Shaping a nanobody against MsrB

A lone tryptophan side chain, broad and flat, marks the site studied here, among a cysteine, histidines and several arginines. The target is peptide methionine sulfoxide reductase MsrB, an enzyme that repairs oxidized methionine, and the binder is a nanobody of 118 residues. Every structure here is computed, and every statement about binding is inferred from those models rather than measured.

The target sequence is: MDKLNLTDVEWRERLSPEQYHVLREAGTERAFTGRYNSNKADGVYYCAGCGAELFDAEEKYDSGSGWPSFTAPVDIDAVEEIRDSSHGMIRTEVRCAKCEGHLGHVFPDGPGVNGLRYCMNSASLDFKARDEVE

The starting nanobody is: QVQLVETGGGLVQAGGSLRLSCATSGFISGYKDDGWYRQAPGKERELVASISKDGITDYADSVKGRFTISRDNAKNTISLEMNSLKPDDTAVYYCNIDLEYGMDDDNWGQGTQVTVSS

Modelled complex:
Amino acid sequence: MDKLNLTDVEWRERLSPEQYHVLREAGTERAFTGRYNSNKADGVYYCAGCGAELFDAEEKYDSGSGWPSFTAPVDIDAVEEIRDSSHGMIRTEVRCAKCEGHLGHVFPDGPGVNGLRYCMNSASLDFKARDEVE
Amino acid sequence: QVQLVETGGGLVQAGGSLRLSCATSGFISGYKDDGWYRQAPGKERELVASISKDGITDYADSVKGRFTISRDNAKNTISLEMNSLKPDDTAVYYCNIDLEYGMDDDNWGQGTQVTVSS
Repeated sequence: MDKLNLTDVEWRERLSPEQYHVLREAGTERAFTGRYNSNKADGVYYCAGCGAELFDAEEKYDSGSGWPSFTAPVDIDAVEEIRDSSHGMIRTEVRCAKCEGHLGHVFPDGPGVNGLRYCMNSASLDFKARDEVE
Repeated sequence: QVQLVETGGGLVQAGGSLRLSCATSGFISGYKDDGWYRQAPGKERELVASISKDGITDYADSVKGRFTISRDNAKNTISLEMNSLKPDDTAVYYCNIDLEYGMDDDNWGQGTQVTVSS
């Protein structure tokens, strides 16, 4: 897998402070504050760090959690899943496979056949509407 | 698993005051951000007040100057003092802790109803 490796200075120049906090420092935006939490538009969610395609709106659903939630990424290789025990609990962190930016977490409480909820930070995503260029 | 119990809601006239309290069944680490949300009928839940791990408070524009959040780490409680209440403040109010940890199982209490009559 070809990784995008930039320096901290390059990331800070590329990203807003909020994006950097989430993507590079593994921060979590507060529930119900993200710009895509209630977004129902058809389109594609890209990594805000590197532009890799991550999620399609067809997989997005209203989980009630306060964060954008998806049943699956566009491709299983679009993300990496990593054990996270940072708060005394075991969670599975989800990172962009290309730039290793922190996106959020995946949980086994989703509504689909796979049972998964990919719970993502809006600040880690950049949405483009399917018909936006028109 | 932390359980959250909100109290202090009720019916109040416009211009009145209420003080909400949030108790938790577990110990809250003193190095986290905590807050109060509200949800009016037909609206998305919104963050109205927060207090950082360092004690820095922040408020939604709609409540600035009228609401005050406070936290007592020794009592494991978070409070919201609401003054100059308006009918638009009518909502179910929820507390939450560790606002930047979330995303796992929903850890919301039942909330406490605040109704502001004109």

Numbering runs sequentially along each chain, not by an antibody scheme. In the starting model, the binder's CDR3 places Met103 against that tryptophan, target Trp67, while Asp33 in CDR1 forms a salt bridge with target Arg30. Framework residues gather around target Phe32. This design is the current lead until a variant improves on it.

What happens with Asp33Glu/Leu99Tyr/Glu100Gly, spanning CDR1 and CDR3? The set is expected to hurt greatly, and no reliable binding pose emerges. In the lead, Asp33 and Leu99 both meet target Arg30, and the backbone of Glu100 hydrogen-bonds to target Thr28. Longer side chains may crowd the arginine, or glycine may loosen the loop; the effects cannot be separated.

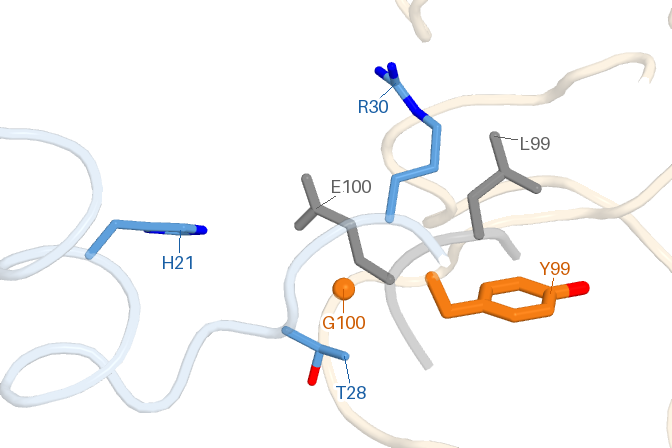
Glu100Gly and Leu99Tyr near target His21, Thr28 and Arg30, with old side chains gray, new ones orange and target residues blue. Here and below, any dashes link polar atoms that lie close in one sampled model; only those that persist from model to model count as bonds in the text.

How does Asp98Val/Tyr101Trp/Asp105Glu, all in CDR3, fare? It too is expected to hurt badly, leaving the nanobody's placement uncertain. Asp98 only grazes target His87, Tyr101 rests on target His87 and Arg91, and Asp105 lies near the like-charged target Asp109. Glutamate keeps that charge and tryptophan needs more room, but no single mutation can be blamed.

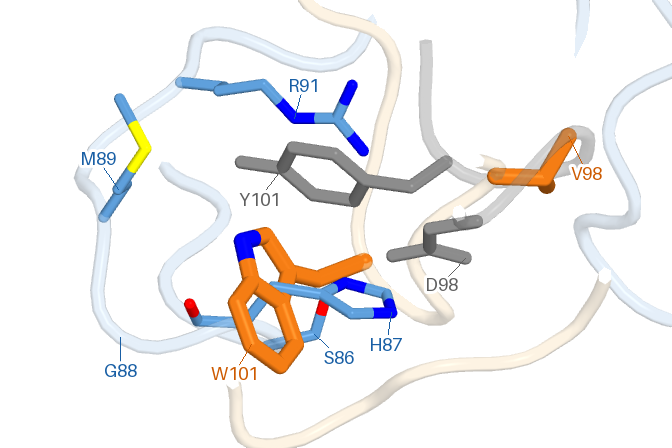
Tyr101Trp and Asp98Val, laid onto the earlier pose, with target His87, Met89 and Arg91.

And Ser29Glu/Asp33Ser/Asp98Gly, in CDR1 and CDR3? Predicted binding suffers heavily, with no dependable pose. Ser29 and Asp98 have little or no contact with the target, whereas Asp33 supplies the salt bridge to target Arg30. Serine cannot replace that charge, a plausible cause, though the other mutations could disturb the loops.

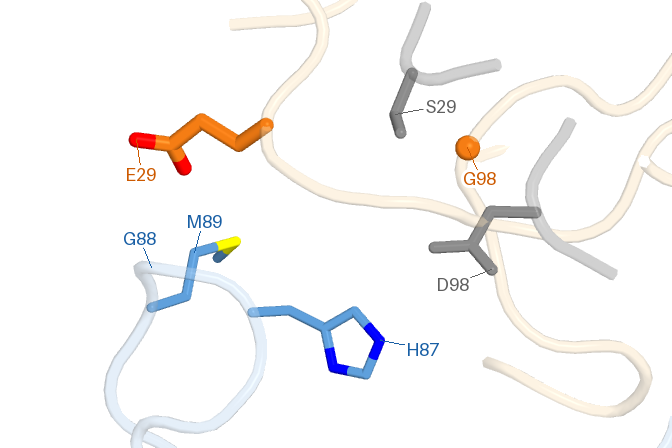
Ser29Glu and Asp98Gly, laid onto the earlier pose, with target His87, Gly88 and Met89.

What does Met103Gln do in the middle of CDR3? It is expected to help, and becomes the current lead. Glutamine keeps methionine's packing on target Thr28, Trp67, Phe107 and Cys119, and its backbone hydrogen bond to target Arg117. It gives up target Gly104, Met120 and Asn121, but hydrogen-bonds to the side chain of target His105 and the backbones of His105 and Cys119. A similarly slender side chain with an amide tip apparently satisfies polar groups that methionine cannot, outweighing the loss of Glu100's bond to target Thr28.

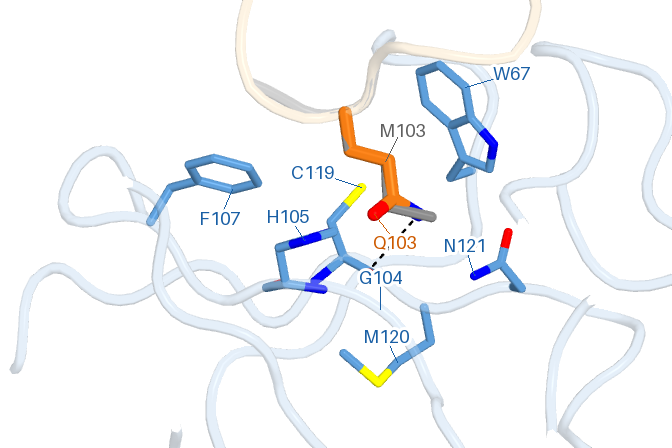
Met103Gln with target Trp67, His105, Phe107 and Cys119.

What about Tyr101Leu, nearby in the same loop? This mutation is expected to hurt. Leucine still touches target His87 but trades target Arg91 for Met89. A flat aromatic ring probably suits the arginine better, and a new salt bridge from binder Asp104 to Arg91 does not compensate.

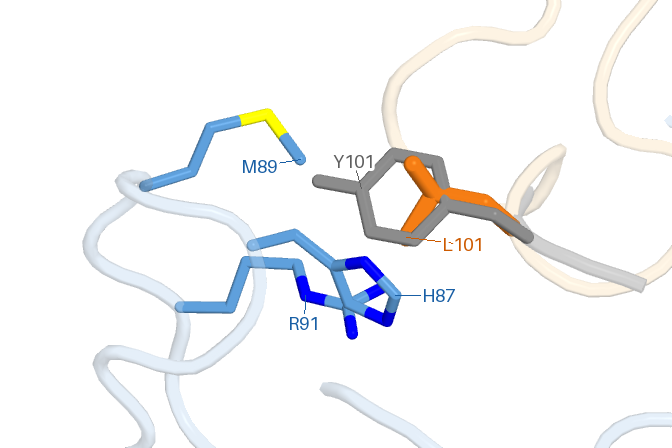
Tyr101Leu with target His87, Met89 and Arg91.

How does the CDR3 combination Leu99Pro/Tyr101Leu/Asp105Lys compare? It is expected to help, and all three mutations pass into the current lead. Pro99 keeps contact with target Arg30 and adds Thr28, while Leu101 rests on target Met89. Where Asp105 had no steady partner, Lys105 lies along target Ser63, Ser65 and Arg117 and hydrogen-bonds to the Ser63 backbone, despite sharing the arginine's charge.

Binder Asp33, Leu47 and Ser50 gain contacts with target Arg30, although Ser50, Gly102 and Gln103 each give up a hydrogen bond. Since Tyr101Leu alone hurt, the gain presumably comes from proline stiffening the loop, lysine's reach, or the combination.

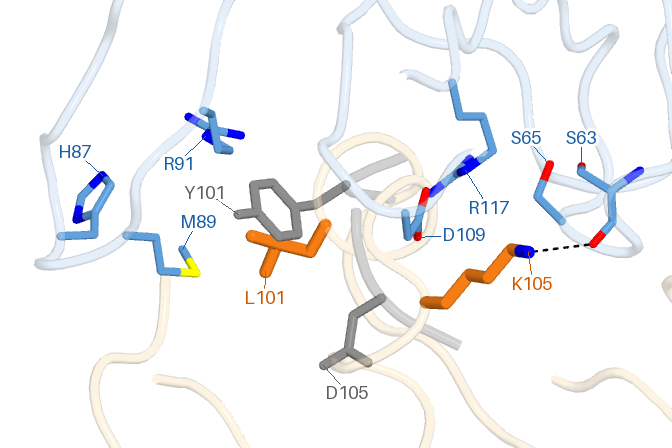
Asp105Lys and Tyr101Leu with target Ser63, Ser65, Met89, Arg91 and Arg117.

Where does Leu101Gly/Asp104Ser/Asn107Asp take CDR3? It is expected to hurt severely, and the model finds no convincing pose. In the lead, Leu101 covers target Met89, Asp104 lies against target Phe107, and Asn107 merely brushes Met89. Smaller side chains and a floppier loop could be responsible, as could the relocated negative charge.

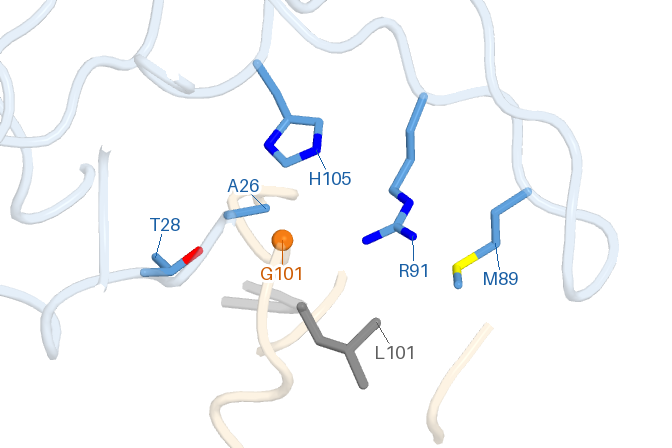
Leu101Gly, laid onto the earlier pose, with target Met89, Arg91 and His105.

What follows from Gln103Pro in CDR3? A large loss in predicted binding. Proline still touches target Trp67, Phe107 and Cys119 and keeps the backbone bond to Arg117, but loses Thr28 and the hydrogen bond to His105. Binder Glu100 also leaves target His105 and swaps its packing on Arg91 for a backbone bond. The short, rigid ring probably both underfills the pocket and bends the loop.

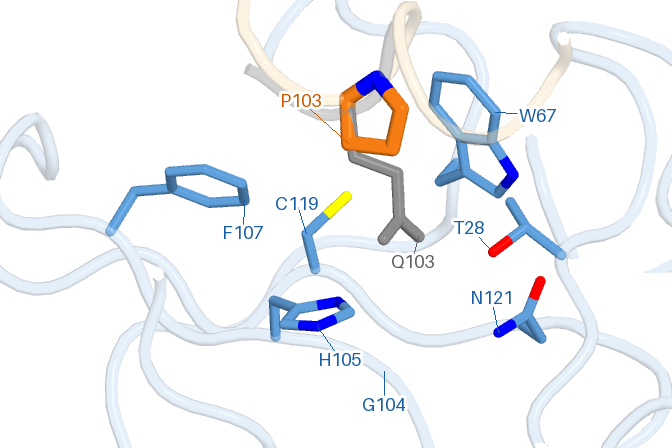
Gln103Pro with target Thr28, Trp67, His105, Phe107 and Cys119.

What of Phe27Ile in CDR1? It is expected to make little difference, so the lead stays. Phenylalanine has no lasting target contact, and isoleucine only skims target His87, which binder Leu101 now also touches. This position seems too peripheral for the swap to matter.

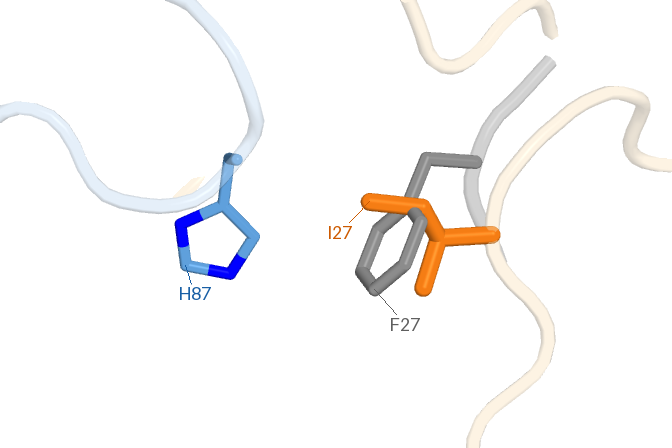
Phe27Ile with target His87.

How does Ser52Tyr in CDR2 turn out? Predicted binding is essentially unchanged, and the mutation is not kept. Tyrosine lies against target Arg30, which serine hardly reaches. Binder Asp34 gains a salt bridge to that arginine, and the Asp34 and Ile51 backbones hydrogen-bond to it. These contacts do not explain the flat result.

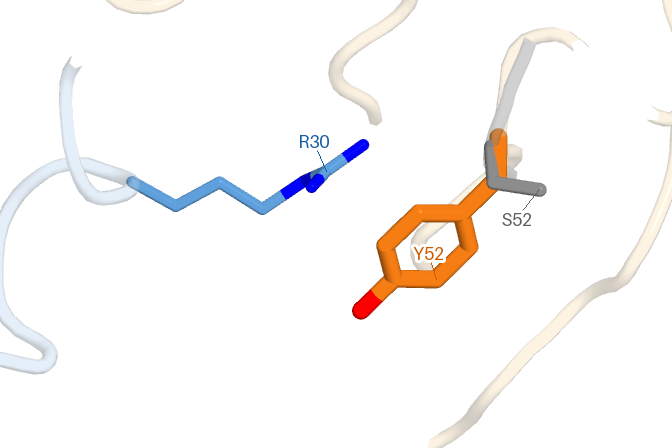
Ser52Tyr with target Arg30.

And Leu101Thr, back in CDR3? Threonine is expected to hurt. It touches target Met89 just as leucine does, and binder Glu100 even gains contacts with target Thr28 and His87. A smaller, more polar side chain probably covers the methionine less well, in keeping with the earlier loss on shrinking tyrosine to leucine.

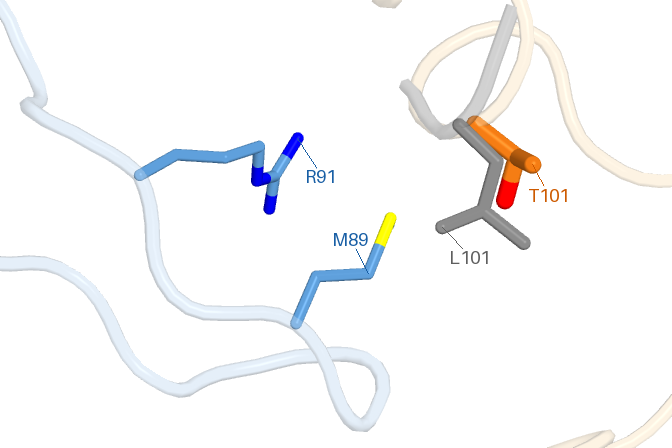
Leu101Thr with target Met89 and Arg91.

What comes of Asp33Ser/Asp104Glu/Lys105Tyr, across CDR1 and CDR3? Together they are expected to hurt sharply, and no trustworthy pose remains. The set removes the charge paired with target Arg30, lengthens the residue on target Phe107, and puts a ring where lysine reaches target Ser63. Both variants containing Asp33Ser fare very poorly, which is suggestive, but neither isolates it.

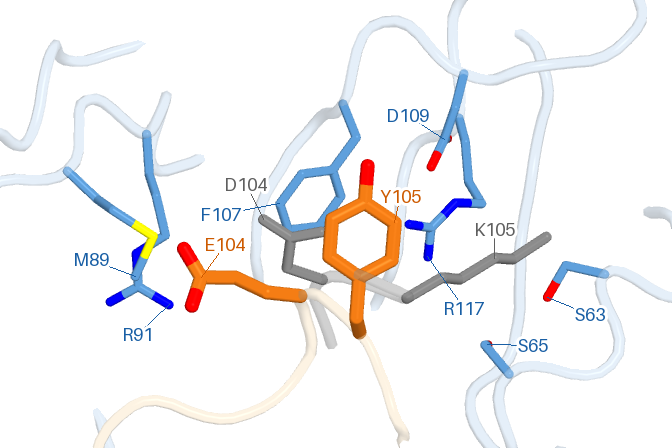
Lys105Tyr and Asp104Glu with target Ser63, Ser65, Phe107 and Arg117.

What does Asp104Arg do alone in CDR3? This charge reversal is expected to hurt a great deal. Arginine keeps target Phe107 and adds Met89, but binder Glu100 shifts from target His105 toward Thr28, and Asp33 loses its backbone bond to target Arg30. A bulky positive side chain near target Arg91 and Arg117 may push the loop out of place.

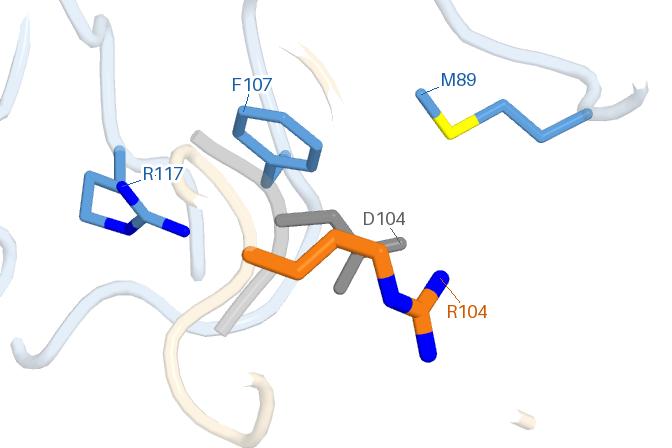
Asp104Arg with target Met89, Phe107 and Arg117.

How about Asp34Tyr/Ser52Asp/Glu100Ala, one mutation in each CDR? The variant is expected to hurt. Positions 34 and 52 lose their faint touch on target Arg30, and Ser50 gains a hydrogen bond to it as Asp33 loses one. Glu100 forms a salt bridge with target Arg91 and a hydrogen bond with His105, whereas alanine offers just a backbone bond to Arg91. That loss is the likeliest cause, though it is not tested alone.

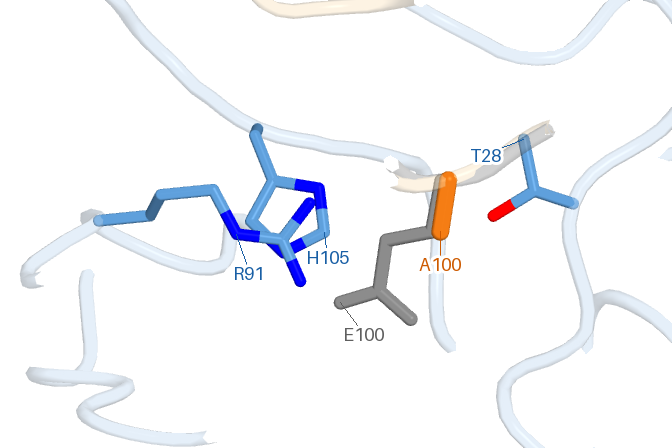
Glu100Ala with target Thr28, Arg91 and His105.

What is the effect of Gln103Ile in CDR3? Isoleucine is expected to hurt profoundly, with no credible pose. It lacks the amide that bonds to target His105, but so does methionine, which is tolerated. Shape is therefore the likelier problem: a side chain branching close to the backbone may not slip in beside target Trp67 and Phe107.

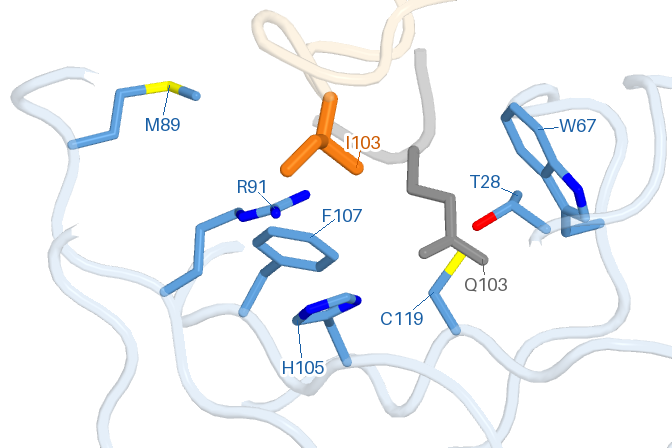
Gln103Ile with target Trp67, His105, Phe107 and Cys119.

The best design overall carries Leu99Pro/Tyr101Leu/Met103Gln/Asp105Lys. It is predicted to bind far better than the starting nanobody, with a confidently modelled interface.

Its sequence is: QVQLVETGGGLVQAGGSLRLSCATSGFISGYKDDGWYRQAPGKERELVASISKDGITDYADSVKGRFTISRDNAKNTISLEMNSLKPDDTAVYYCNIDPELGQDKDNWGQGTQVTVSS

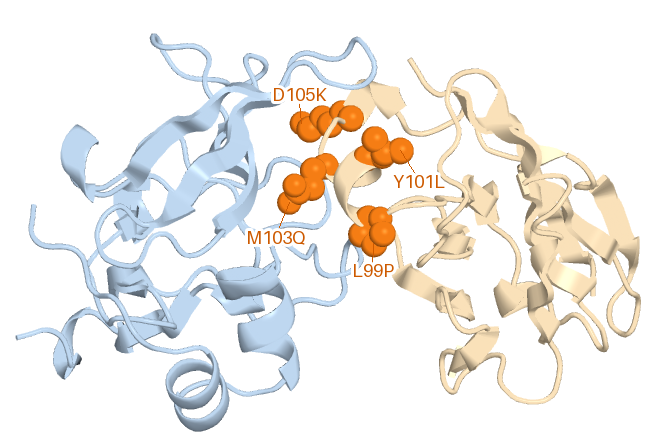
The final complex, with the target pale blue, the binder pale orange and the side chains that differ from the start as orange spheres.

So what does this target want? The predictions favor a long, unbranched side chain with a polar tip at binder position 103, where glutamine packs on target Trp67, Phe107 and Cys119 and bonds to His105. They favor a sizeable residue at 101 and, on less direct evidence, acids at 33 and 100 facing target Arg30 and Arg91. Pro99 and Lys105 are supported only as part of a combination. Framework Tyr37, Glu44, Arg45, Leu47 and Trp108 hold the target loop around Phe32, though they were never varied.

The predictions disfavor proline or isoleucine at 103, arginine at 104, and shrinking residue 101 on its own. Extra contacts from positions 27 and 52 bring no expected gain, so the fit of CDR3 deserves attention first.